# Designing a nanobody against a Lar family protein

The target is a Lar family restriction alleviation protein from Streptomycetaceae.

Target sequence: MTRTPRPGARCPVCGLDQGFDPWGSDGLTPSFAICSCCFIEFGYEDASNAGVMTARAAWIEAGCPWRGSVSERPAAWDPQVQLIDSLKLP

Starting nanobody, numbered sequentially rather than by an antibody scheme: QVQLVESGGGLVQPGGRLRLSCAASGFTSTIALIQWYRQSPGTERELVAAIISGFGLTDYGDSVKGRFTISRDNAKTTVYLEMNSLKPEDTATYYCSAFSRKRFYWGRGTQVTVSS

This is the structural model for those sequences.
Amino acid sequence: MTRTPRPGARCPVCGLDQGFDPWGSDGLTPSFAICSCCFIEFGYEDASNAGVMTARAAWIEAGCPWRGSVSERPAAWDPQVQLIDSLKLP
Amino acid sequence: QVQLVESGGGLVQPGGRLRLSCAASGFTSTIALIQWYRQSPGTERELVAAIISGFGLTDYGDSVKGRFTISRDNAKTTVYLEMNSLKPEDTATYYCSAFSRKRFYWGRGTQVTVSS
Repeated sequence: MTRTPRPGARCPVCGLDQGFDPWGSDGLTPSFAICSCCFIEFGYEDASNAGVMTARAAWIEAGCPWRGSVSERPAAWDPQVQLIDSLKLP
Repeated sequence: QVQLVESGGGLVQPGGRLRLSCAASGFTSTIALIQWYRQSPGTERELVAAIISGFGLTDYGDSVKGRFTISRDNAKTTVYLEMNSLKPEDTATYYCSAFSRKRFYWGRGTQVTVSS
């Protein structure tokens, strides 16, 4: 079974820019870091497209909360803007 | 007993229109995320449209943007998909999906066939 590449620095669930590539430069090597916004662990919830769908839906159902430390939350953080950027599914 | 029932599918000529309905019952609270998917034989399910009640946001798959509109009856638990300018490639089984209580619920689907 071929894994879906996850290139780039954005969380595949909530769209938050991590400041690093949570799946490495090849998009296939999970960091196991925790997203400060939606609190998924890169390599677990986002290991499959079904997992991304479920984690994103759960985050939306909860009202798109910032689940991590407030000190890590961008000052101009807007969950609606972030969600719009992440809503377009493959 | 949570239930989603799609209706409004049928046979229509190219350029035609249809309105699909998804009647939801058995849910105890407002459903935050409702989606329409479609699937043709031999393909994977494709997201068609989504509505997020908490933010009043809607989004659409690229192939249907500008032609389809998702909406919700605020007083009822019914979600609609207005499909305009229908094309043969819109032929598929259309499924309503709702996320509630940490899981997806799916309807049985309604067939849409666009043909001369």

All structures and outcomes here are computed predictions, plausible but unconfirmed by measurement.

## 1. L57F and R101E

The binder's Leu57, in CDR2, rests against target Ile84, while its Arg101, in CDR3, makes a backbone hydrogen bond to target Glu61. Once L57F and R101E are made, the binder is predicted to grip more loosely than the baseline, the best design so far, which remains the starting sequence.

No reliable bound arrangement emerges. A new carboxylate may repel Glu61, or the ring may fit poorly beside Ile84.

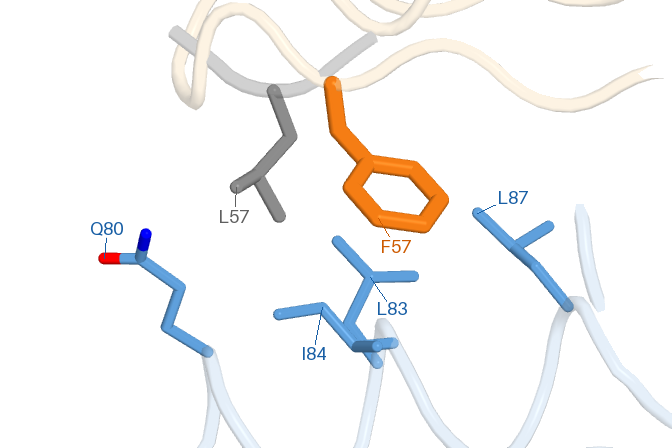
L57F, with the old side chain gray and the new one orange, beside target Gln80, Leu83, Ile84 and Leu87 in blue. These views use one predicted model apiece and draw its polar contacts as dashes; the text goes by what most predictions agree on, which may be fewer bonds.

## 2. L57E and F104L

Binder Leu57 touches target Ile84, and CDR3's Phe104 lies against target Met53, Thr54 and Ala57. The sequence containing L57E and F104L is predicted to bind far more loosely and is dropped.

Its contacts cannot be assigned with confidence. Both substitutions plausibly erode hydrophobic packing, one by adding charge and the other by removing a broad ring.

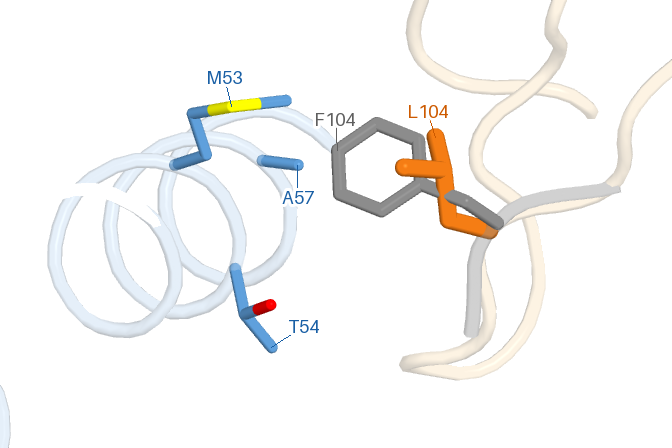
F104L overlaid on the baseline complex, with target Met53, Thr54 and Ala57.

## 3. L57P, F99I and S100G

Besides Leu57, the partner of target Ile84, this candidate alters CDR3. There Phe99 covers target Thr54, Ala57, Ala58 and Glu61, and Ser100 grazes Glu61. In the L57P, F99I and S100G variant, predicted recognition is much poorer, so the baseline stands.

The binder has no clear placement. Proline restricts a backbone and glycine loosens it, so either loop could be distorted, quite apart from the lost ring.

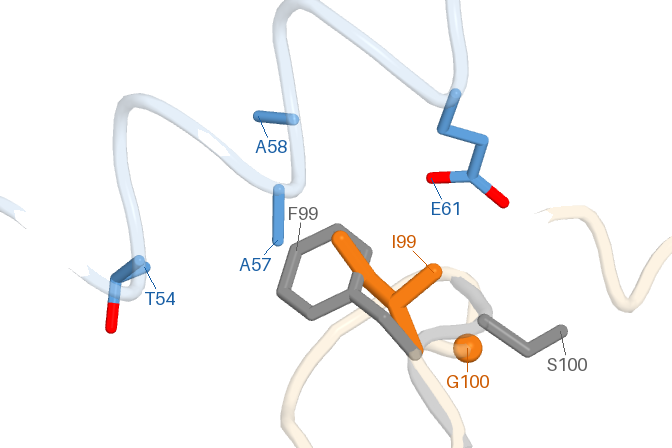
F99I and S100G overlaid on the baseline complex, with target Thr54, Ala57, Ala58 and Glu61.

## 4. L57I and S100R

Binder Leu57 meets target Ile84, while binder Ser100 only brushes target Glu61. Relative to the baseline, L57I with S100R seems to leave modelled complex formation about the same, and the pair is not adopted.

Ile57 reaches target Gln80 and Leu83 as well as Ile84, without evident benefit. Arg100 scarcely meets Glu61, a reminder that a nearby opposite charge does not guarantee a salt bridge.

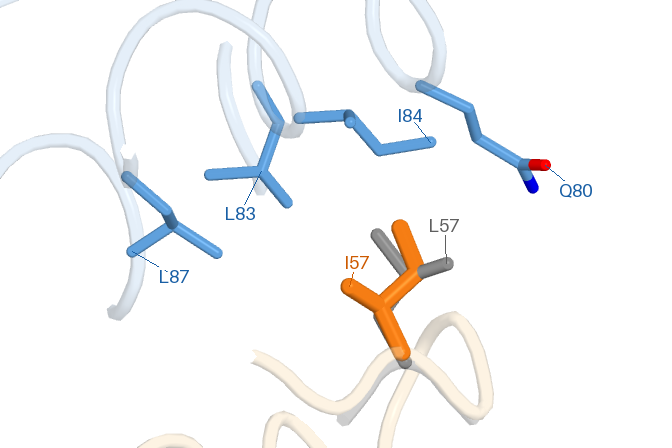
L57I beside target Gln80, Leu83, Ile84 and Leu87.

## 5. I52P, F55L and R101T

In CDR2, Ile52 contacts target Ile60, Leu83 and Leu87, and Phe55 contacts target Cys64, Gln80 and Leu83. Binder Arg101 has its backbone bond to Glu61. Once I52P, F55L and R101T are introduced, the predicted interaction weakens sharply, and none is kept.

The modelled complex is too uncertain to read. Proline may bend CDR2 and leucine may cover less surface than the ring, but the effects cannot be separated.

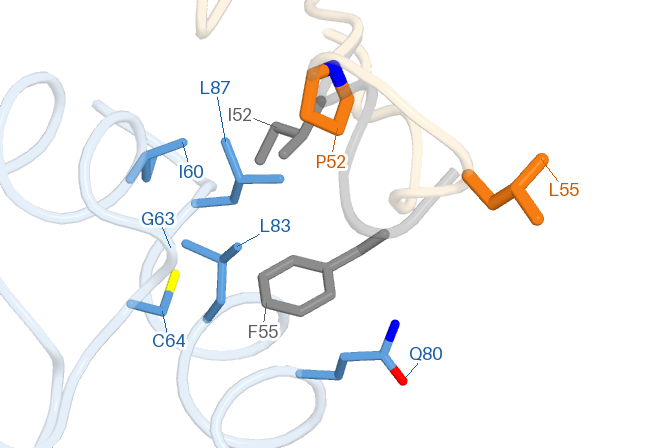
F55L and I52P overlaid on the baseline complex, near target Ile60, Cys64, Gln80, Leu83 and Leu87.

## 6. G54I and L57I

Gly54 in CDR2 has no lasting contact with the target, and nearby Leu57 leans on target Ile84. With G54I and L57I made, the binder is expected to grip more tightly, and this candidate becomes the baseline.

Ile54 settles against target Gly63, and Ile57 retains Ile84. Elsewhere, binder Ala32 meets target Glu61, binder Phe55 reaches target Pro79, and binder Lys102 gains a backbone hydrogen bond to Glu61. A glycine leaves its backbone exposed, so covering Gly63 may help seat the nanobody, although G54I is not tested alone.

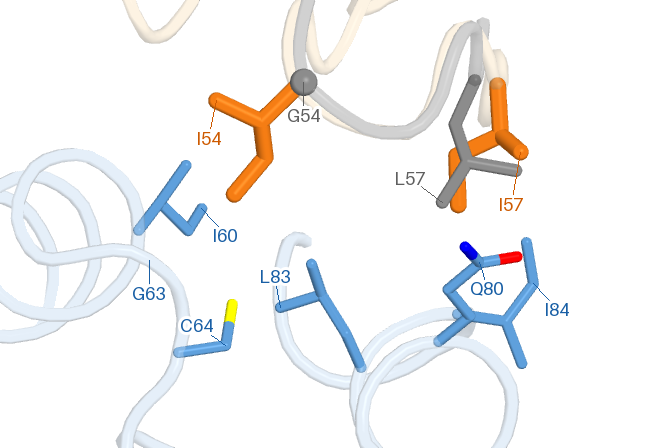
G54I and L57I with target Ile60, Gly63, Cys64, Gln80, Leu83 and Ile84.

## 7. F99G and S100F

Binder Phe99 now spans target Ala57, Ala58 and Glu61, with its neighbor Ser100 at the fringe of Glu61. The sequence containing F99G and S100F is computed to bind much more loosely and is set aside.

No dependable geometry results. A ring moved one position along probably points elsewhere, leaving the small alanines of the target helix uncovered.

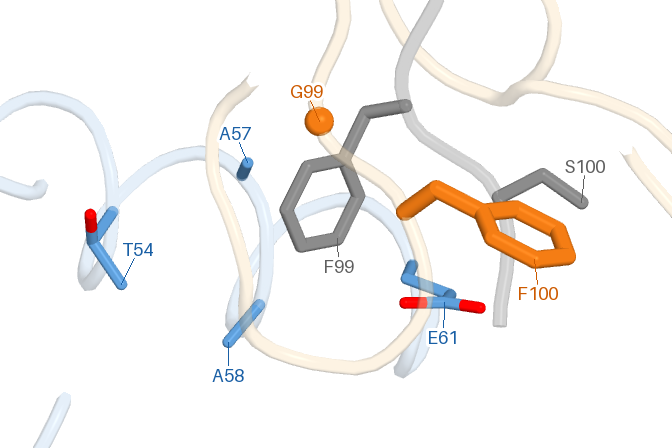
F99G and S100F beside target Thr54, Ala57, Ala58 and Glu61.

## 8. F55H and F104L

Binder Phe55 sits among target Cys64, Pro79, Gln80 and Leu83, and binder Phe104 against target Met53 and Ala57. In the F55H and F104L variant, predicted recognition is far poorer, and the baseline holds.

How this candidate would dock is unclear. Histidine is more polar than phenylalanine and leucine lacks its flat face, so separate hydrophobic patches may suffer together.

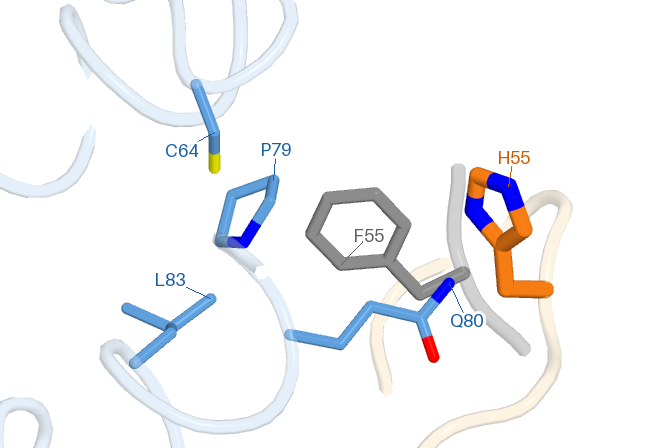
F55H overlaid on the baseline complex, with target Cys64, Pro79, Gln80 and Leu83.

## 9. F55H, T58F and F99Y

In the binder, Phe55 occupies the patch around target Pro79, Thr58 has no consistent partner, and Phe99 covers target Ala57, Ala58 and Glu61. Relative to the baseline, F55H, T58F and F99Y seem to strongly disfavor modelled complex formation and are discarded.

There are no trustworthy contacts to explain this. Both candidates with His55 fare badly, but an awkward hydroxyl at 99 or added bulk at 58 could also contribute.

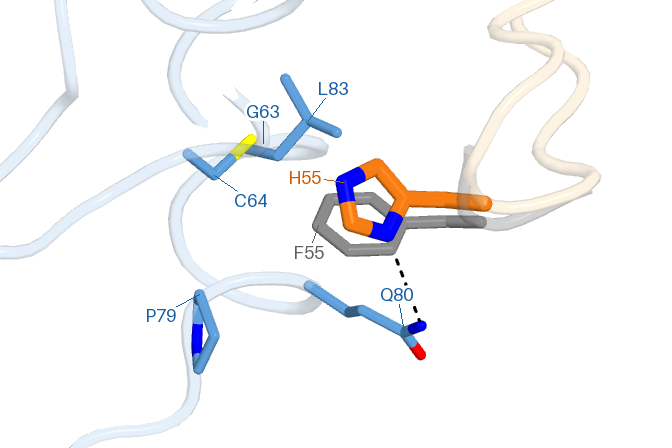
F55H beside target Gly63, Cys64, Pro79, Gln80 and Leu83.

## 10. I52V and I54R

In this baseline, binder Ile52 touches target Leu83 and Leu87, and binder Ile54 covers target Gly63. Once I52V and I54R are introduced, the predicted interaction persists essentially unaltered, so the baseline stays.

Val52 meets target Ile60 and Leu83, Arg54 still covers Gly63, and binder Ile57 picks up Leu83. Arginine's aliphatic stem may stand in for isoleucine, and position 52 appears to tolerate a smaller residue.

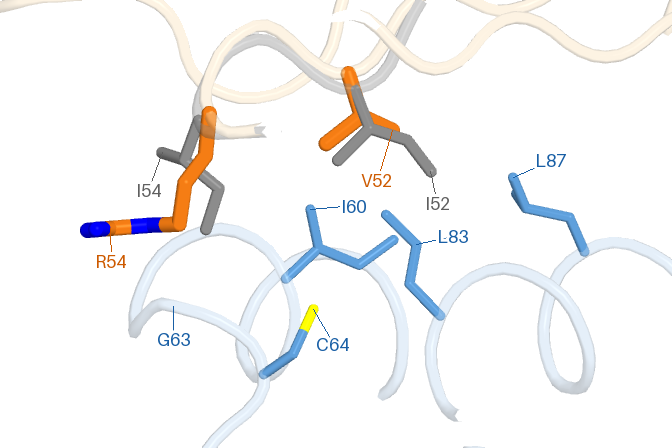
I52V and I54R with target Ile60, Gly63, Cys64, Leu83 and Leu87.

## 11. S100N and F104L

In CDR3, Ser100 skims target Glu61 and Phe104 rests on target Met53 and Ala57. Once S100N and F104L are made, the binder is expected to grip far more loosely, and neither is retained.

Leu104 keeps only Met53, and Asn100 has no stable partner. Binder Arg101 and Lys102 lose their backbone bonds to Glu61, although framework Glu44 gains a hydrogen bond to target Asn49. Every candidate with F104L does much worse, suggesting that the ring helps position CDR3, though other substitutions always accompany it.

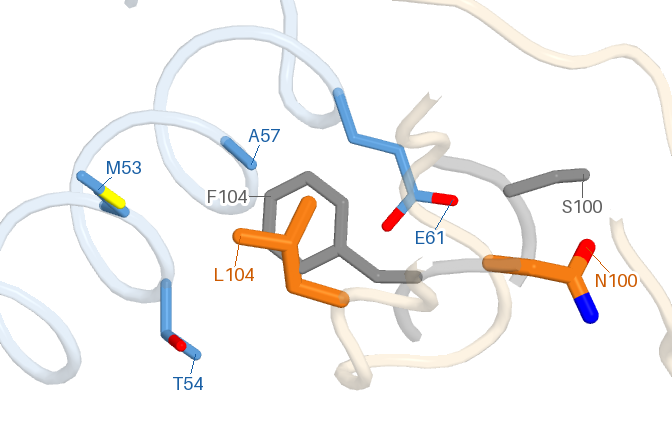
F104L and S100N beside target Met53, Thr54, Ala57 and Glu61.

## 12. A32R and F55L

Ala32 in CDR1 abuts target Glu61, while binder Phe55 contacts target Cys64, Pro79, Gln80 and Leu83. The sequence containing A32R and F55L is predicted to bind much more loosely and is not carried forward.

No convincing complex is found. Arginine could in principle pair with Glu61, but it may be too large here, or losing the ring at 55 may outweigh any attraction.

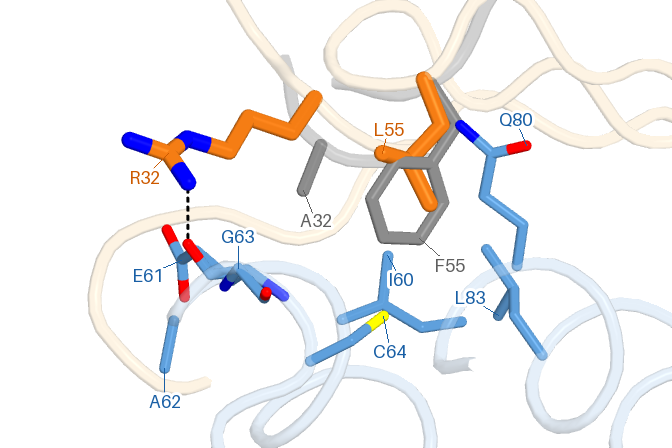
F55L and A32R near target Ile60, Glu61, Cys64, Gln80 and Leu83.

## 13. A32T, F55Y and F99N

Binder Ala32 and Phe99 both touch target Glu61, with Phe99 also covering target Ala57 and Ala58. Binder Phe55 lies in the patch around target Pro79. In the A32T, F55Y and F99N variant, computed recognition is far poorer, leaving the baseline unchanged.

The binding geometry is unresolved. Small, polar asparagine is a plausible culprit, given the earlier losses when Phe99 is replaced, but this candidate cannot isolate it.

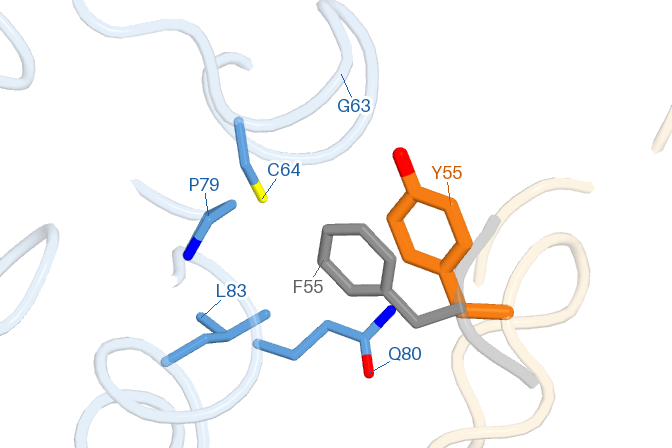
F55Y overlaid on the baseline complex, with target Gly63, Cys64, Pro79, Gln80 and Leu83.

## 14. F55Y and R101Q

Binder Phe55 touches target Cys64, Pro79, Gln80 and Leu83, and binder Arg101 makes its backbone bond to target Glu61. Relative to the baseline, F55Y with R101Q seems to favor modelled complex formation, and both are carried forward.

Tyr55 keeps those partners except Cys64, Gln101 preserves the backbone bond, and binder Ile57 adds Leu83. Tyrosine retains the ring while offering a hydroxyl that may suit a partly exposed site, and the bond at 101 evidently does not require arginine. Either substitution could supply the gain.

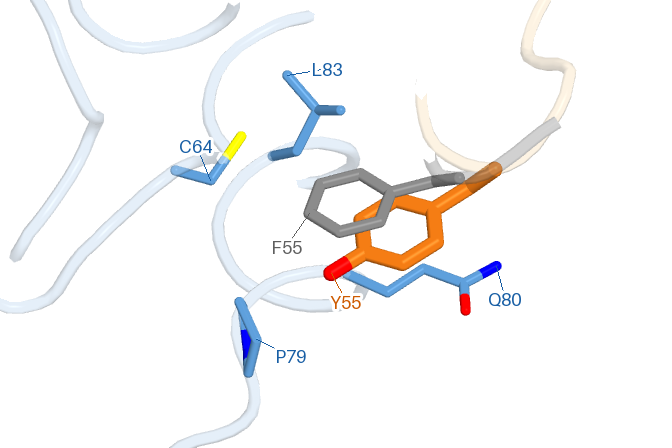
F55Y beside target Cys64, Pro79, Gln80 and Leu83.

## 15. A32F and F99I

Binder Ala32 adjoins target Glu61, and binder Phe99 lies across target Ala57, Ala58 and Glu61. Once A32F and F99I are introduced, the predicted interaction weakens greatly, and the baseline is kept.

Phe32 still meets Glu61 and Ile99 touches target Ala57, Ile60 and Glu61, but the nanobody shifts. Its Leu33 and Leu47 reach target Leu87, whose backbone hydrogen bonds with binder Tyr37. Meanwhile binder Leu33, Tyr37 and Ile52 lose target Ala57, Met53 and Ile60, respectively. Redistributing bulk may push the binder into a poorer fit.

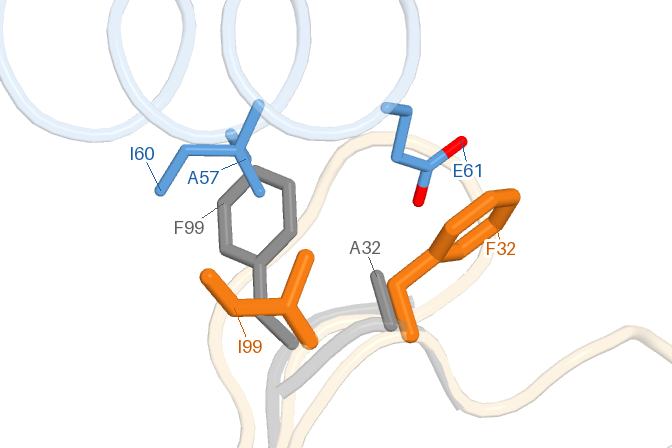
F99I and A32F with target Ala57, Ile60 and Glu61, the baseline binder overlaid on the candidate's complex.

## 16. T30E, I34V and I52A

Thr30 and Ile34 in CDR1 have no persistent target contacts, whereas CDR2's Ile52 now touches target Ile60, Leu83 and Leu87. With T30E, I34V and I52A made, the binder is predicted to grip more tightly, and all three are kept.

Ala52 retains only Leu83, Glu30 just brushes target Glu61, and Val34 remains without a steady partner. Binder Ile57 spreads onto target Gln80 and Leu87, while binder Tyr55 loses Leu83 and binder Tyr37 loses target Met53. A smaller residue at 52 may let CDR2 settle differently, but the contacts do not clearly explain the gain.

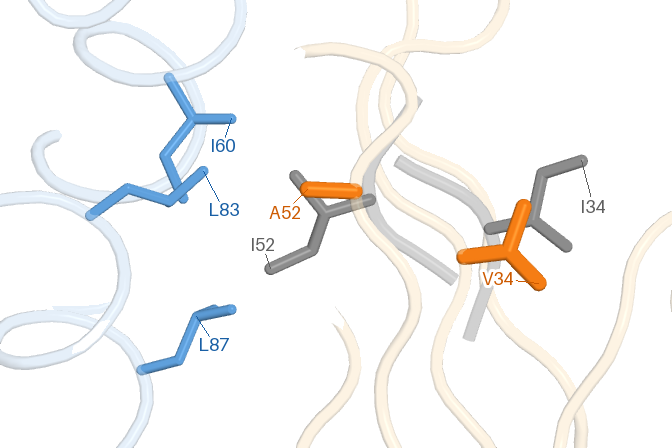
I52A and I34V with target Ile60, Leu83 and Leu87.

## What this target wants from a binder

Candidate 16 is the best overall and is predicted to bind far better than the start. It carries T30E, I34V, I52A, G54I, F55Y, L57I and R101Q.

Final sequence: QVQLVESGGGLVQPGGRLRLSCAASGFTSEIALVQWYRQSPGTERELVAAIASIYGITDYGDSVKGRFTISRDNAKTTVYLEMNSLKPEDTATYYCSAFSQKRFYWGRGTQVTVSS

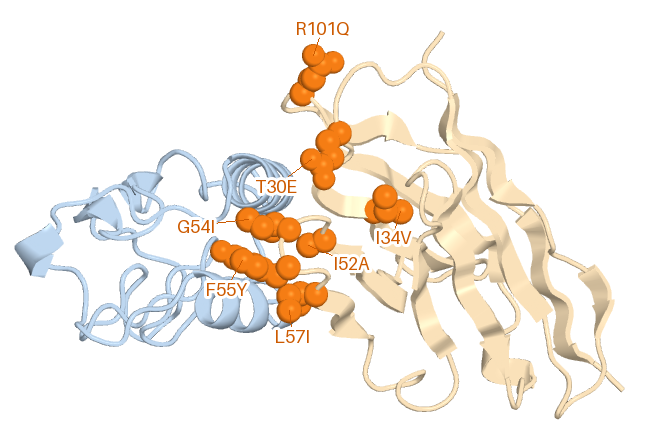
The final complex, with the target pale blue, the binder pale orange and side chains that differ from the start as orange spheres.

The predictions favor phenylalanines at binder positions 99 and 104, lying along the target helix from Met53 to Glu61. Binder Leu33 and a small Ala32 support this patch, while Gln101 and Lys102 make backbone hydrogen bonds to Glu61.

In CDR2, they favor tyrosine or phenylalanine at 55 against target Pro79 and Gln80, and isoleucine at 57 against target Leu83, Ile84 and Leu87. Position 54 suits a side chain that covers target Gly63, whether isoleucine or arginine, and position 52 can be as small as alanine. Binder Asp59 touches Leu87 and forms a salt bridge with target Lys88, which also lies near the like charge of framework Lys65.

The predictions disfavor candidates that replace Phe99 or Phe104, enlarge Ala32, put leucine or histidine at 55, place proline at 52 or 57, or bring glutamate to 57 or 101. Because these substitutions always come with others, each warning is an inference from combined changes.